Scientist: The target is the UPF0102 protein SAMN02799630_01526 from Bacillales: MNGRLAGRKQRGALGEAEAADYLRRQGLSIVHRNWRCRTGEIDLVAEEGGVLVFVEVRTRNLNEAFGTPQESVHARKQRKILETAQVYIHMNGRHASQIRFDVISIRIAPDGKLAQLDHIRNALG

The starting nanobody, numbered sequentially like the target, is: QLQLVESGGGLVQAGGSMRLSCAASRNSGILSMGWHRQAPGKQRELVAKIFSSLTYSADSVKGRFTISRDNTKNTVYLQMNSLKVEDTAVYYCAAQLLTGVDLYWGQGTQVTVSS

Colleague: Every structure and binding outcome here is a prediction from a modeled interface, not a measurement.

Scientist: Is a variant with the binder's Leu54 to Ser, Leu98 to Phe and Gly100 to Leu likely to gain or lose affinity?

Colleague: It is predicted to lose affinity. Leu54 rests against the target's Gln86, Ile89, His90 and His95, whereas the small serine reaches only Gln86, and hydrogen bonding to that glutamine thins out. Phe98 gains packing on the target's Leu82, Leu124 and Gly125, and Leu100 adds little. The losses at 54 may outweigh those gains. The starting design remains the baseline.

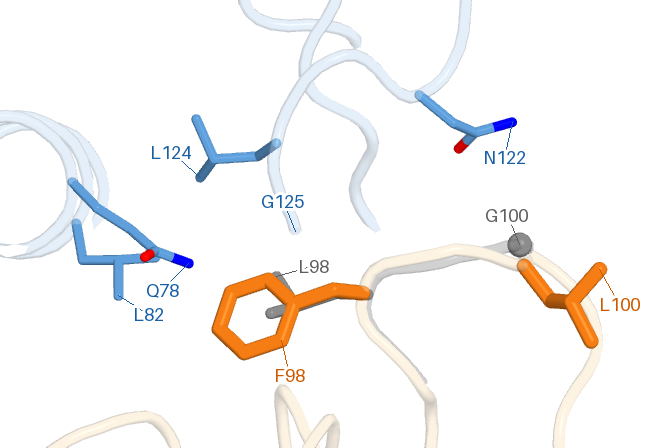
Leu98 to Phe and Gly100 to Leu, with old side chains gray, new ones orange, and target residues including Leu82, Asn122 and Leu124 blue. Throughout, dashed lines are the polar contacts of just the one model drawn; a bond that most other predictions lack is treated as absent in the text.

Scientist: Does Phe51 to Arg make it a better binder?

Colleague: No, it is predicted to be far worse. Phe51, in CDR2, lies against the target's Gln86, Ile89 and Ile99. The arginine variant cannot be placed reliably, so I can only infer that a charge suits this greasy patch poorly.

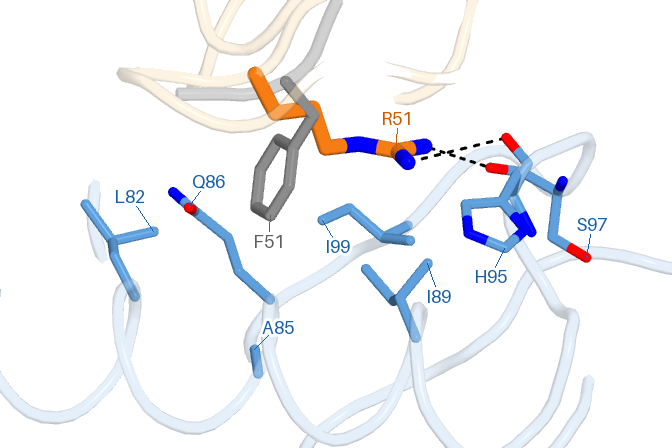
Phe51 to Arg beside target Gln86, Ile89 and Ile99.

Scientist: Would Thr99 to Ser with Val101 to Pro, both in CDR3, give a stronger or weaker candidate?

Colleague: Stronger, by the prediction, and both join the baseline. Ser99 stays against the target's Gly125 and adds a backbone hydrogen bond to its Asn122. Pro101 keeps contact with the target's Val51 and the backbone bond to its Gln98, though contact with its Arg100 lapses here. The binder's Leu31 also reaches target Phe101. Proline may steady the loop, but neither mutation can take the credit alone.

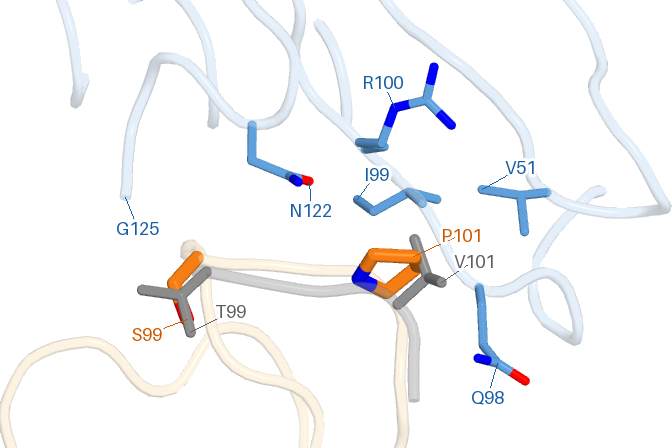
Val101 to Pro and Thr99 to Ser near target Val51, Gln98 and Asn122.

Scientist: Does Pro101 to Asn with Asp102 to Glu weaken binding?

Colleague: Yes, it is predicted to. Asn101 keeps the backbone bond to target Gln98 but gives up the nonpolar contact with target Val51, the likelier cost. Asp102 only grazes that glutamine, and Glu102 finds no lasting partner.

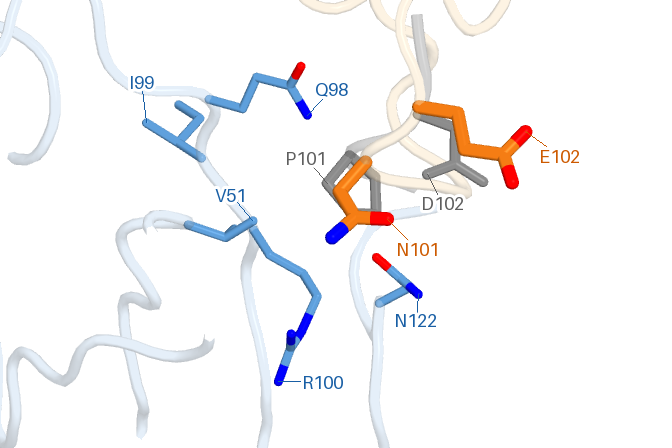
Pro101 to Asn and Asp102 to Glu near target Val51 and Gln98.

Scientist: What's Tyr56 to Leu likely to do to binding?

Colleague: Diminish it, according to the model. Both side chains meet the target's His95 from CDR2, so the contacts alone don't explain it. A flat ring may fit against histidine better than a branched chain does.

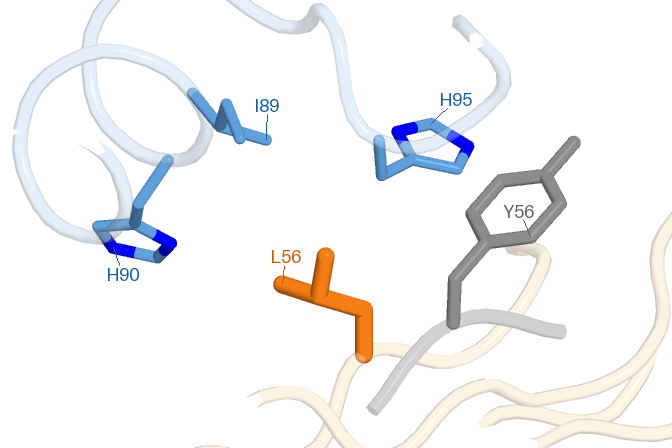
Tyr56 to Leu beside target His95.

Scientist: Is Ser52 to Val likely to gain or lose affinity?

Colleague: A gain is predicted, and Val52 enters the baseline. Serine hydrogen bonds to Gln86 on the target's helix. Valine trades that bond for packing against both Gln86 and neighboring Leu82, while the binder's Phe51 picks up target Ala85. Covering nonpolar surface seems worth more here than the polar bond.

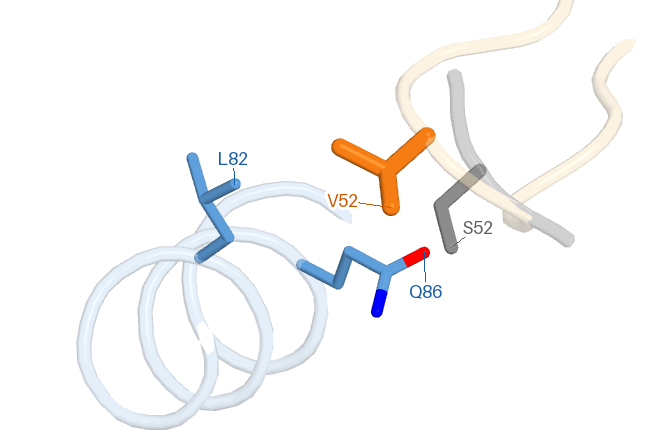
Ser52 to Val beside target Leu82 and Gln86.

Scientist: Does Phe51 to Val with Pro101 to Ser improve the binder?

Colleague: No, predicted binding is much worse. Phenylalanine spans the target's Ala85, Gln86, Ile89 and Ile99, a patch that valine hardly reaches. Ser101 retains target Val51 and Gln98 but loses Arg100, which proline touches in this baseline. I suspect the missing ring matters most.

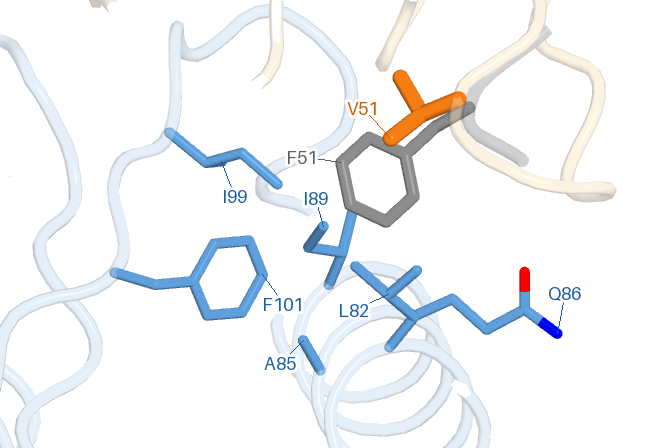
Phe51 to Val among target Ala85, Gln86, Ile89 and Ile99.

Scientist: Would Val52 to Ala with Gln96 to Val be stronger or weaker?

Colleague: Far weaker, the prediction says, and there is no trustworthy structure to inspect. In the baseline, Val52 covers target Leu82 and Gln86, while Gln96 in CDR3 lies on target Gln98 and Ile99 and hydrogen bonds to the latter's backbone. Alanine has less reach, and a valine side chain cannot make that bond, so either could hurt.

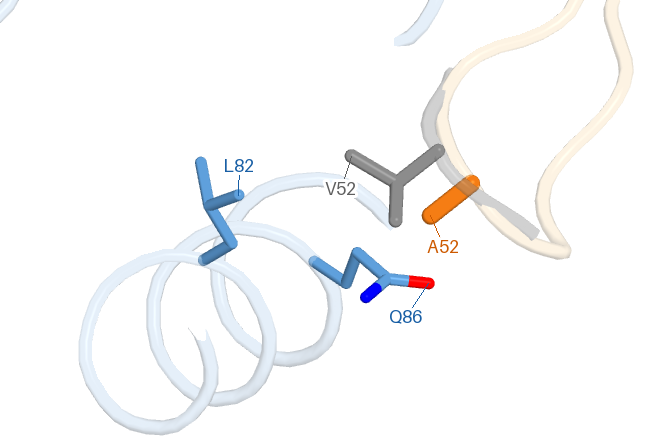
Val52 to Ala beside target Leu82 and Gln86.

Scientist: Do Met33 to Ile, Val52 to Arg and Ser53 to Thr weaken binding?

Colleague: No, predicted binding looks about the same, so the baseline stands. Arg52 keeps the packing on target Leu82 and Gln86, adding a salt bridge to Glu83 and a hydrogen bond to Gln86 on that helix. The binder's Leu54 loses its backbone bond to that glutamine, perhaps offsetting the gain. Thr53 bonds as serine does, and position 33 stays off the interface.

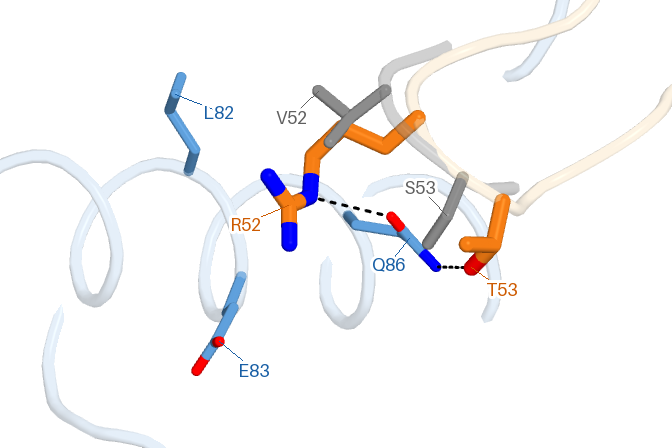
Val52 to Arg and Ser53 to Thr beside target Leu82, Glu83 and Gln86.

Scientist: What's Asp102 to Tyr likely to do?

Colleague: Next to nothing is predicted, and it isn't kept. Either residue merely brushes the target's Gln98, which suggests that charge and size matter little here.

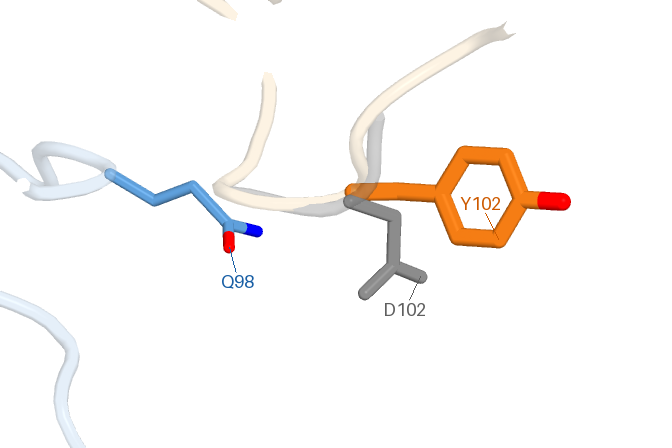
Asp102 to Tyr near target Gln98.

Scientist: With Leu54 to Phe, Ser99 to Asp and Leu103 to Ile, should affinity rise or fall?

Colleague: It is expected to fall. Phe54 loses the target's Ile89 and His95, and Asp99 slips away from its Gly125, while Ile103 still meets its Gln98. Elsewhere, the binder's Lys49 loses its bond to the backbone of target Ser97, and Phe51 loses target Ala85. The damage may be spread across several sites.

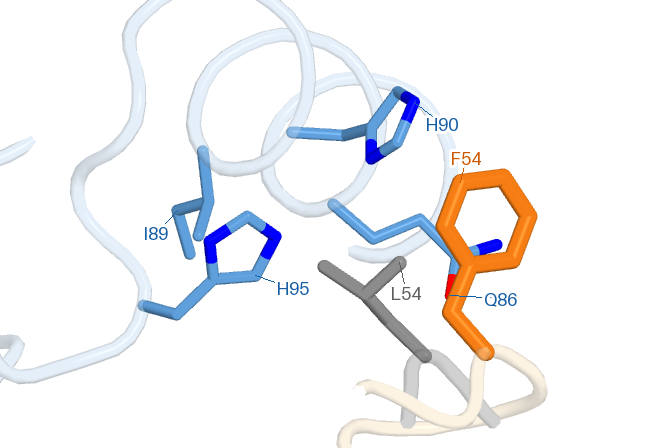
Leu54 to Phe among target Gln86, Ile89, His90 and His95.

Scientist: Do Leu54 to Met, Ser99 to Phe and Asp102 to Gln make a better binder?

Colleague: No, a far worse one in the model. Methionine also misses the target's Ile89 and His95, and the bond from Lys49 to target Ser97 goes again. Leucine's shape may matter beyond its greasiness. Positions 99 and 102 keep their partners, so the contacts don't explain why this drop is larger.

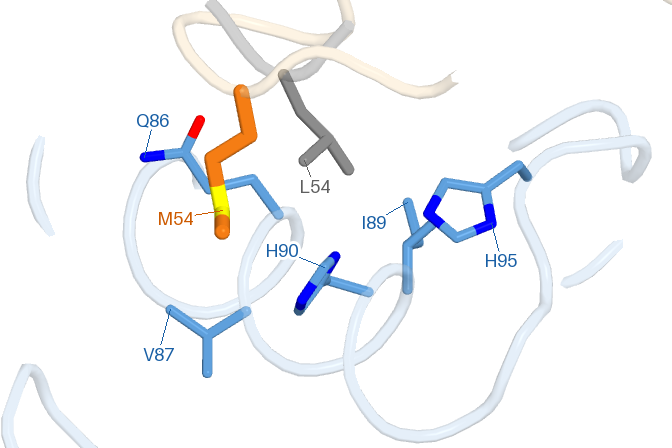
Leu54 to Met among target Gln86, Ile89, His90 and His95.

Scientist: Would Val52 to Ala, Asp102 to Thr and Leu103 to His be a stronger or weaker combination?

Colleague: Much weaker, as modeled. Ala52 leaves target Leu82 and scarcely meets Gln86, and the binder's Leu98 comes off target Gly125. His103 adds a hydrogen bond to target Gln98, while Thr102 has no stable contact. Both variants carrying Ala52 fare badly, which points toward it without isolating it.

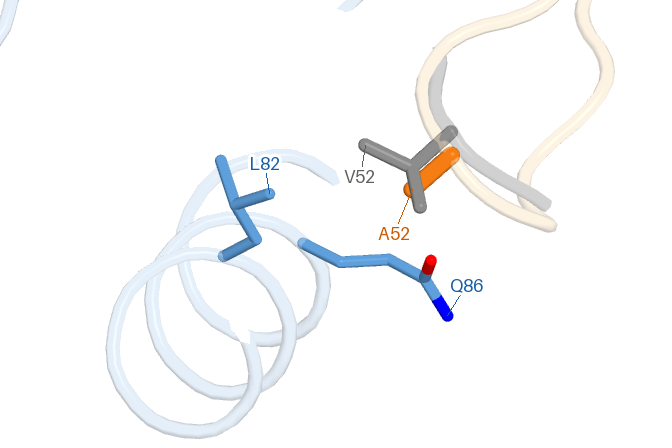
Val52 to Ala with target Leu82 and Gln86.

Scientist: Does Tyr56 to Phe weaken binding?

Colleague: No, computed binding is essentially unchanged, and tyrosine stays. Phenylalanine still lies against the target's His95. Given the loss with leucine, the ring appears to be the useful part and the hydroxyl dispensable.

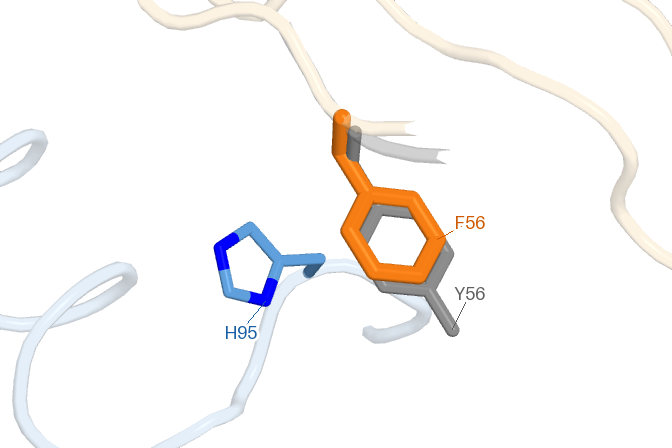
Tyr56 to Phe beside target His95.

Scientist: What are Ser53 to Thr, Thr55 to Ile and Asp102 to Thr likely to do?

Colleague: They are predicted to enhance binding, and all join the baseline. Thr53 preserves the backbone and side-chain bonds to target Gln86, Ile55 has no consistent target partner, and Thr102 only skims target Gln98. The framework's Leu46 gains contact with target His95, but the mutated sites offer no clear explanation.

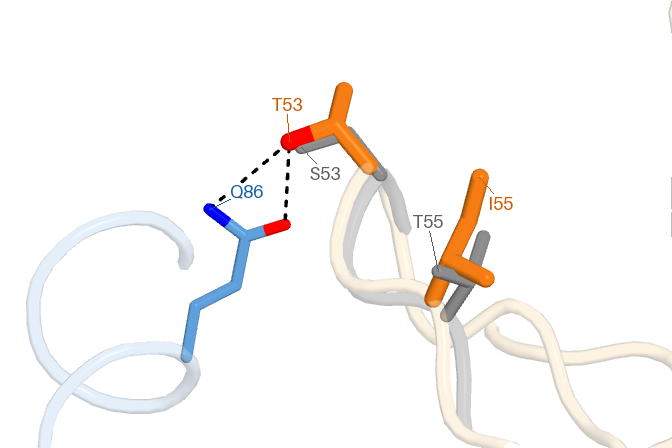
Ser53 to Thr and Thr55 to Ile near target Gln86.

Scientist: Is a variant with Phe51 to Leu, Leu54 to Ile and Pro101 to Asn likely to gain or lose affinity?

Colleague: A large loss is predicted. Leu51 no longer reaches the target's Ala85 and Gln86, Ile54 leaves its Ile89 and His90, and Asn101 leaves its Val51. Packing erodes in both CDR2 and CDR3, so each mutation may contribute.

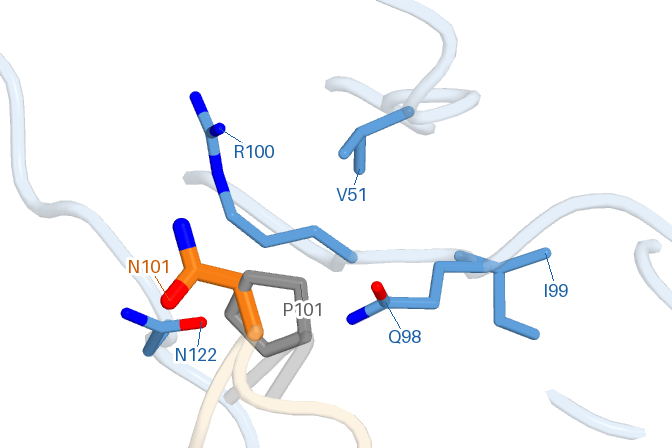
Pro101 to Asn near target Val51, Gln98 and Arg100.

Scientist: Does Leu103 to Thr make a better binder?

Colleague: No, the prediction is little different, and leucine stays. Threonine replaces packing on target Gln98 with a hydrogen bond to it, while the binder's Lys49 loses its bond to target Ser97. It looks like an even trade.

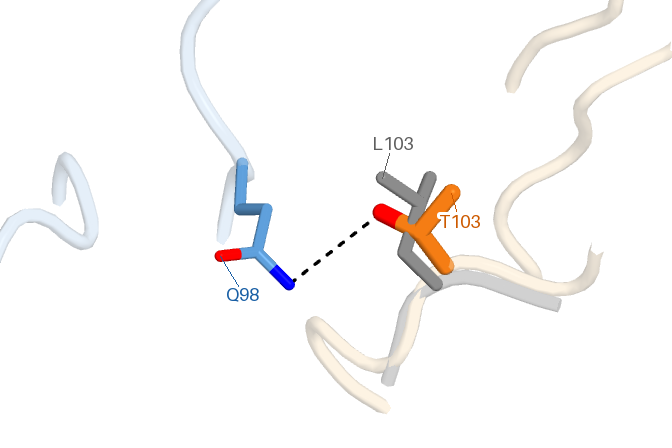
Leu103 to Thr beside target Gln98.

Scientist: Do Thr53 to Ile, Leu54 to Ile and Gly100 to Tyr weaken binding?

Colleague: Yes, sharply, in the prediction. Positions 53 and 54 both lose their hydrogen bonds to target Gln86, and Ile54 again misses target Ile89 and His90. Tyr100 only grazes target Asn122, and the target's Ala85 and Arg100 lose contacts too. A loosened hold on the helix is the plausible cause.

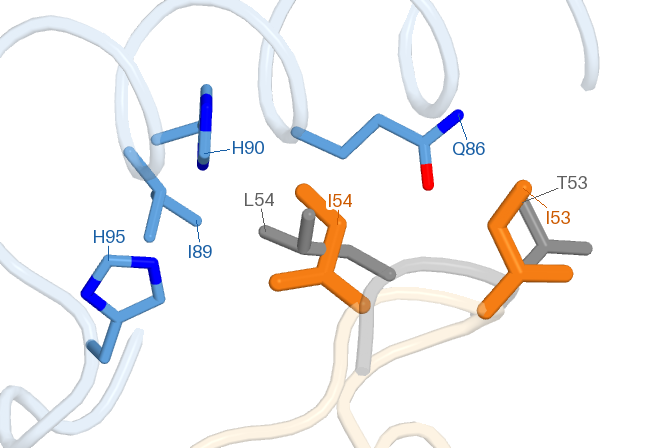
Leu54 to Ile and Thr53 to Ile beside target Gln86, Ile89 and His90.

Scientist: Which design comes out best overall?

Colleague: The one carrying Ser52 to Val, Ser53 to Thr, Thr55 to Ile, Thr99 to Ser, Val101 to Pro and Asp102 to Thr. It is predicted to bind far better than the start, with a confidently modeled interface. Its sequence is: QLQLVESGGGLVQAGGSMRLSCAASRNSGILSMGWHRQAPGKQRELVAKIFVTLIYSADSVKGRFTISRDNTKNTVYLQMNSLKVEDTAVYYCAAQLLSGPTLYWGQGTQVTVSS

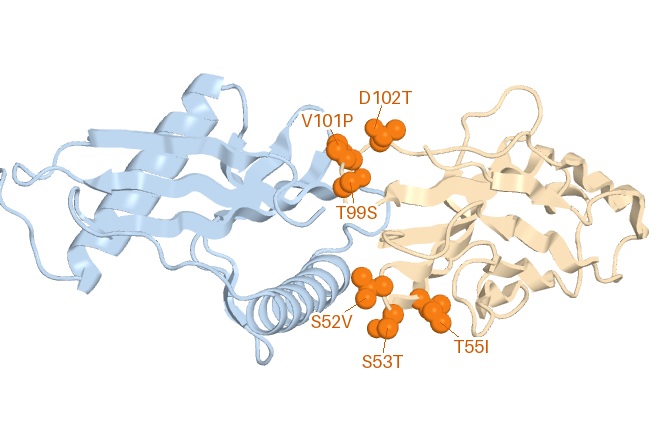
The final complex, with the target pale blue, the binder pale orange and side chains that differ from the start as orange spheres.

Scientist: So what does this target want from a binder?

Colleague: The predictions favor a CDR2 fitted closely to the target's helix from Leu82 to His90. On the binder, that means phenylalanine at 51, a side chain at 52 that reaches target Leu82, serine or threonine at 53 to bond with target Gln86, leucine at 54 against target Ile89, and an aromatic ring at 56 against target His95.

In CDR3, they favor keeping Gln96 bonded to the backbone of target Ile99, and Ser99 paired with Pro101, whose nonpolar ring meets target Val51. Binder positions 102 and 103 look more forgiving. They argue against a charged or smaller residue at 51 and leucine at 56. Less directly, since the evidence comes from combined mutations, they also argue against alanine at 52, isoleucine at 53, asparagine at 101 and replacing Leu54, even with another hydrophobic side chain.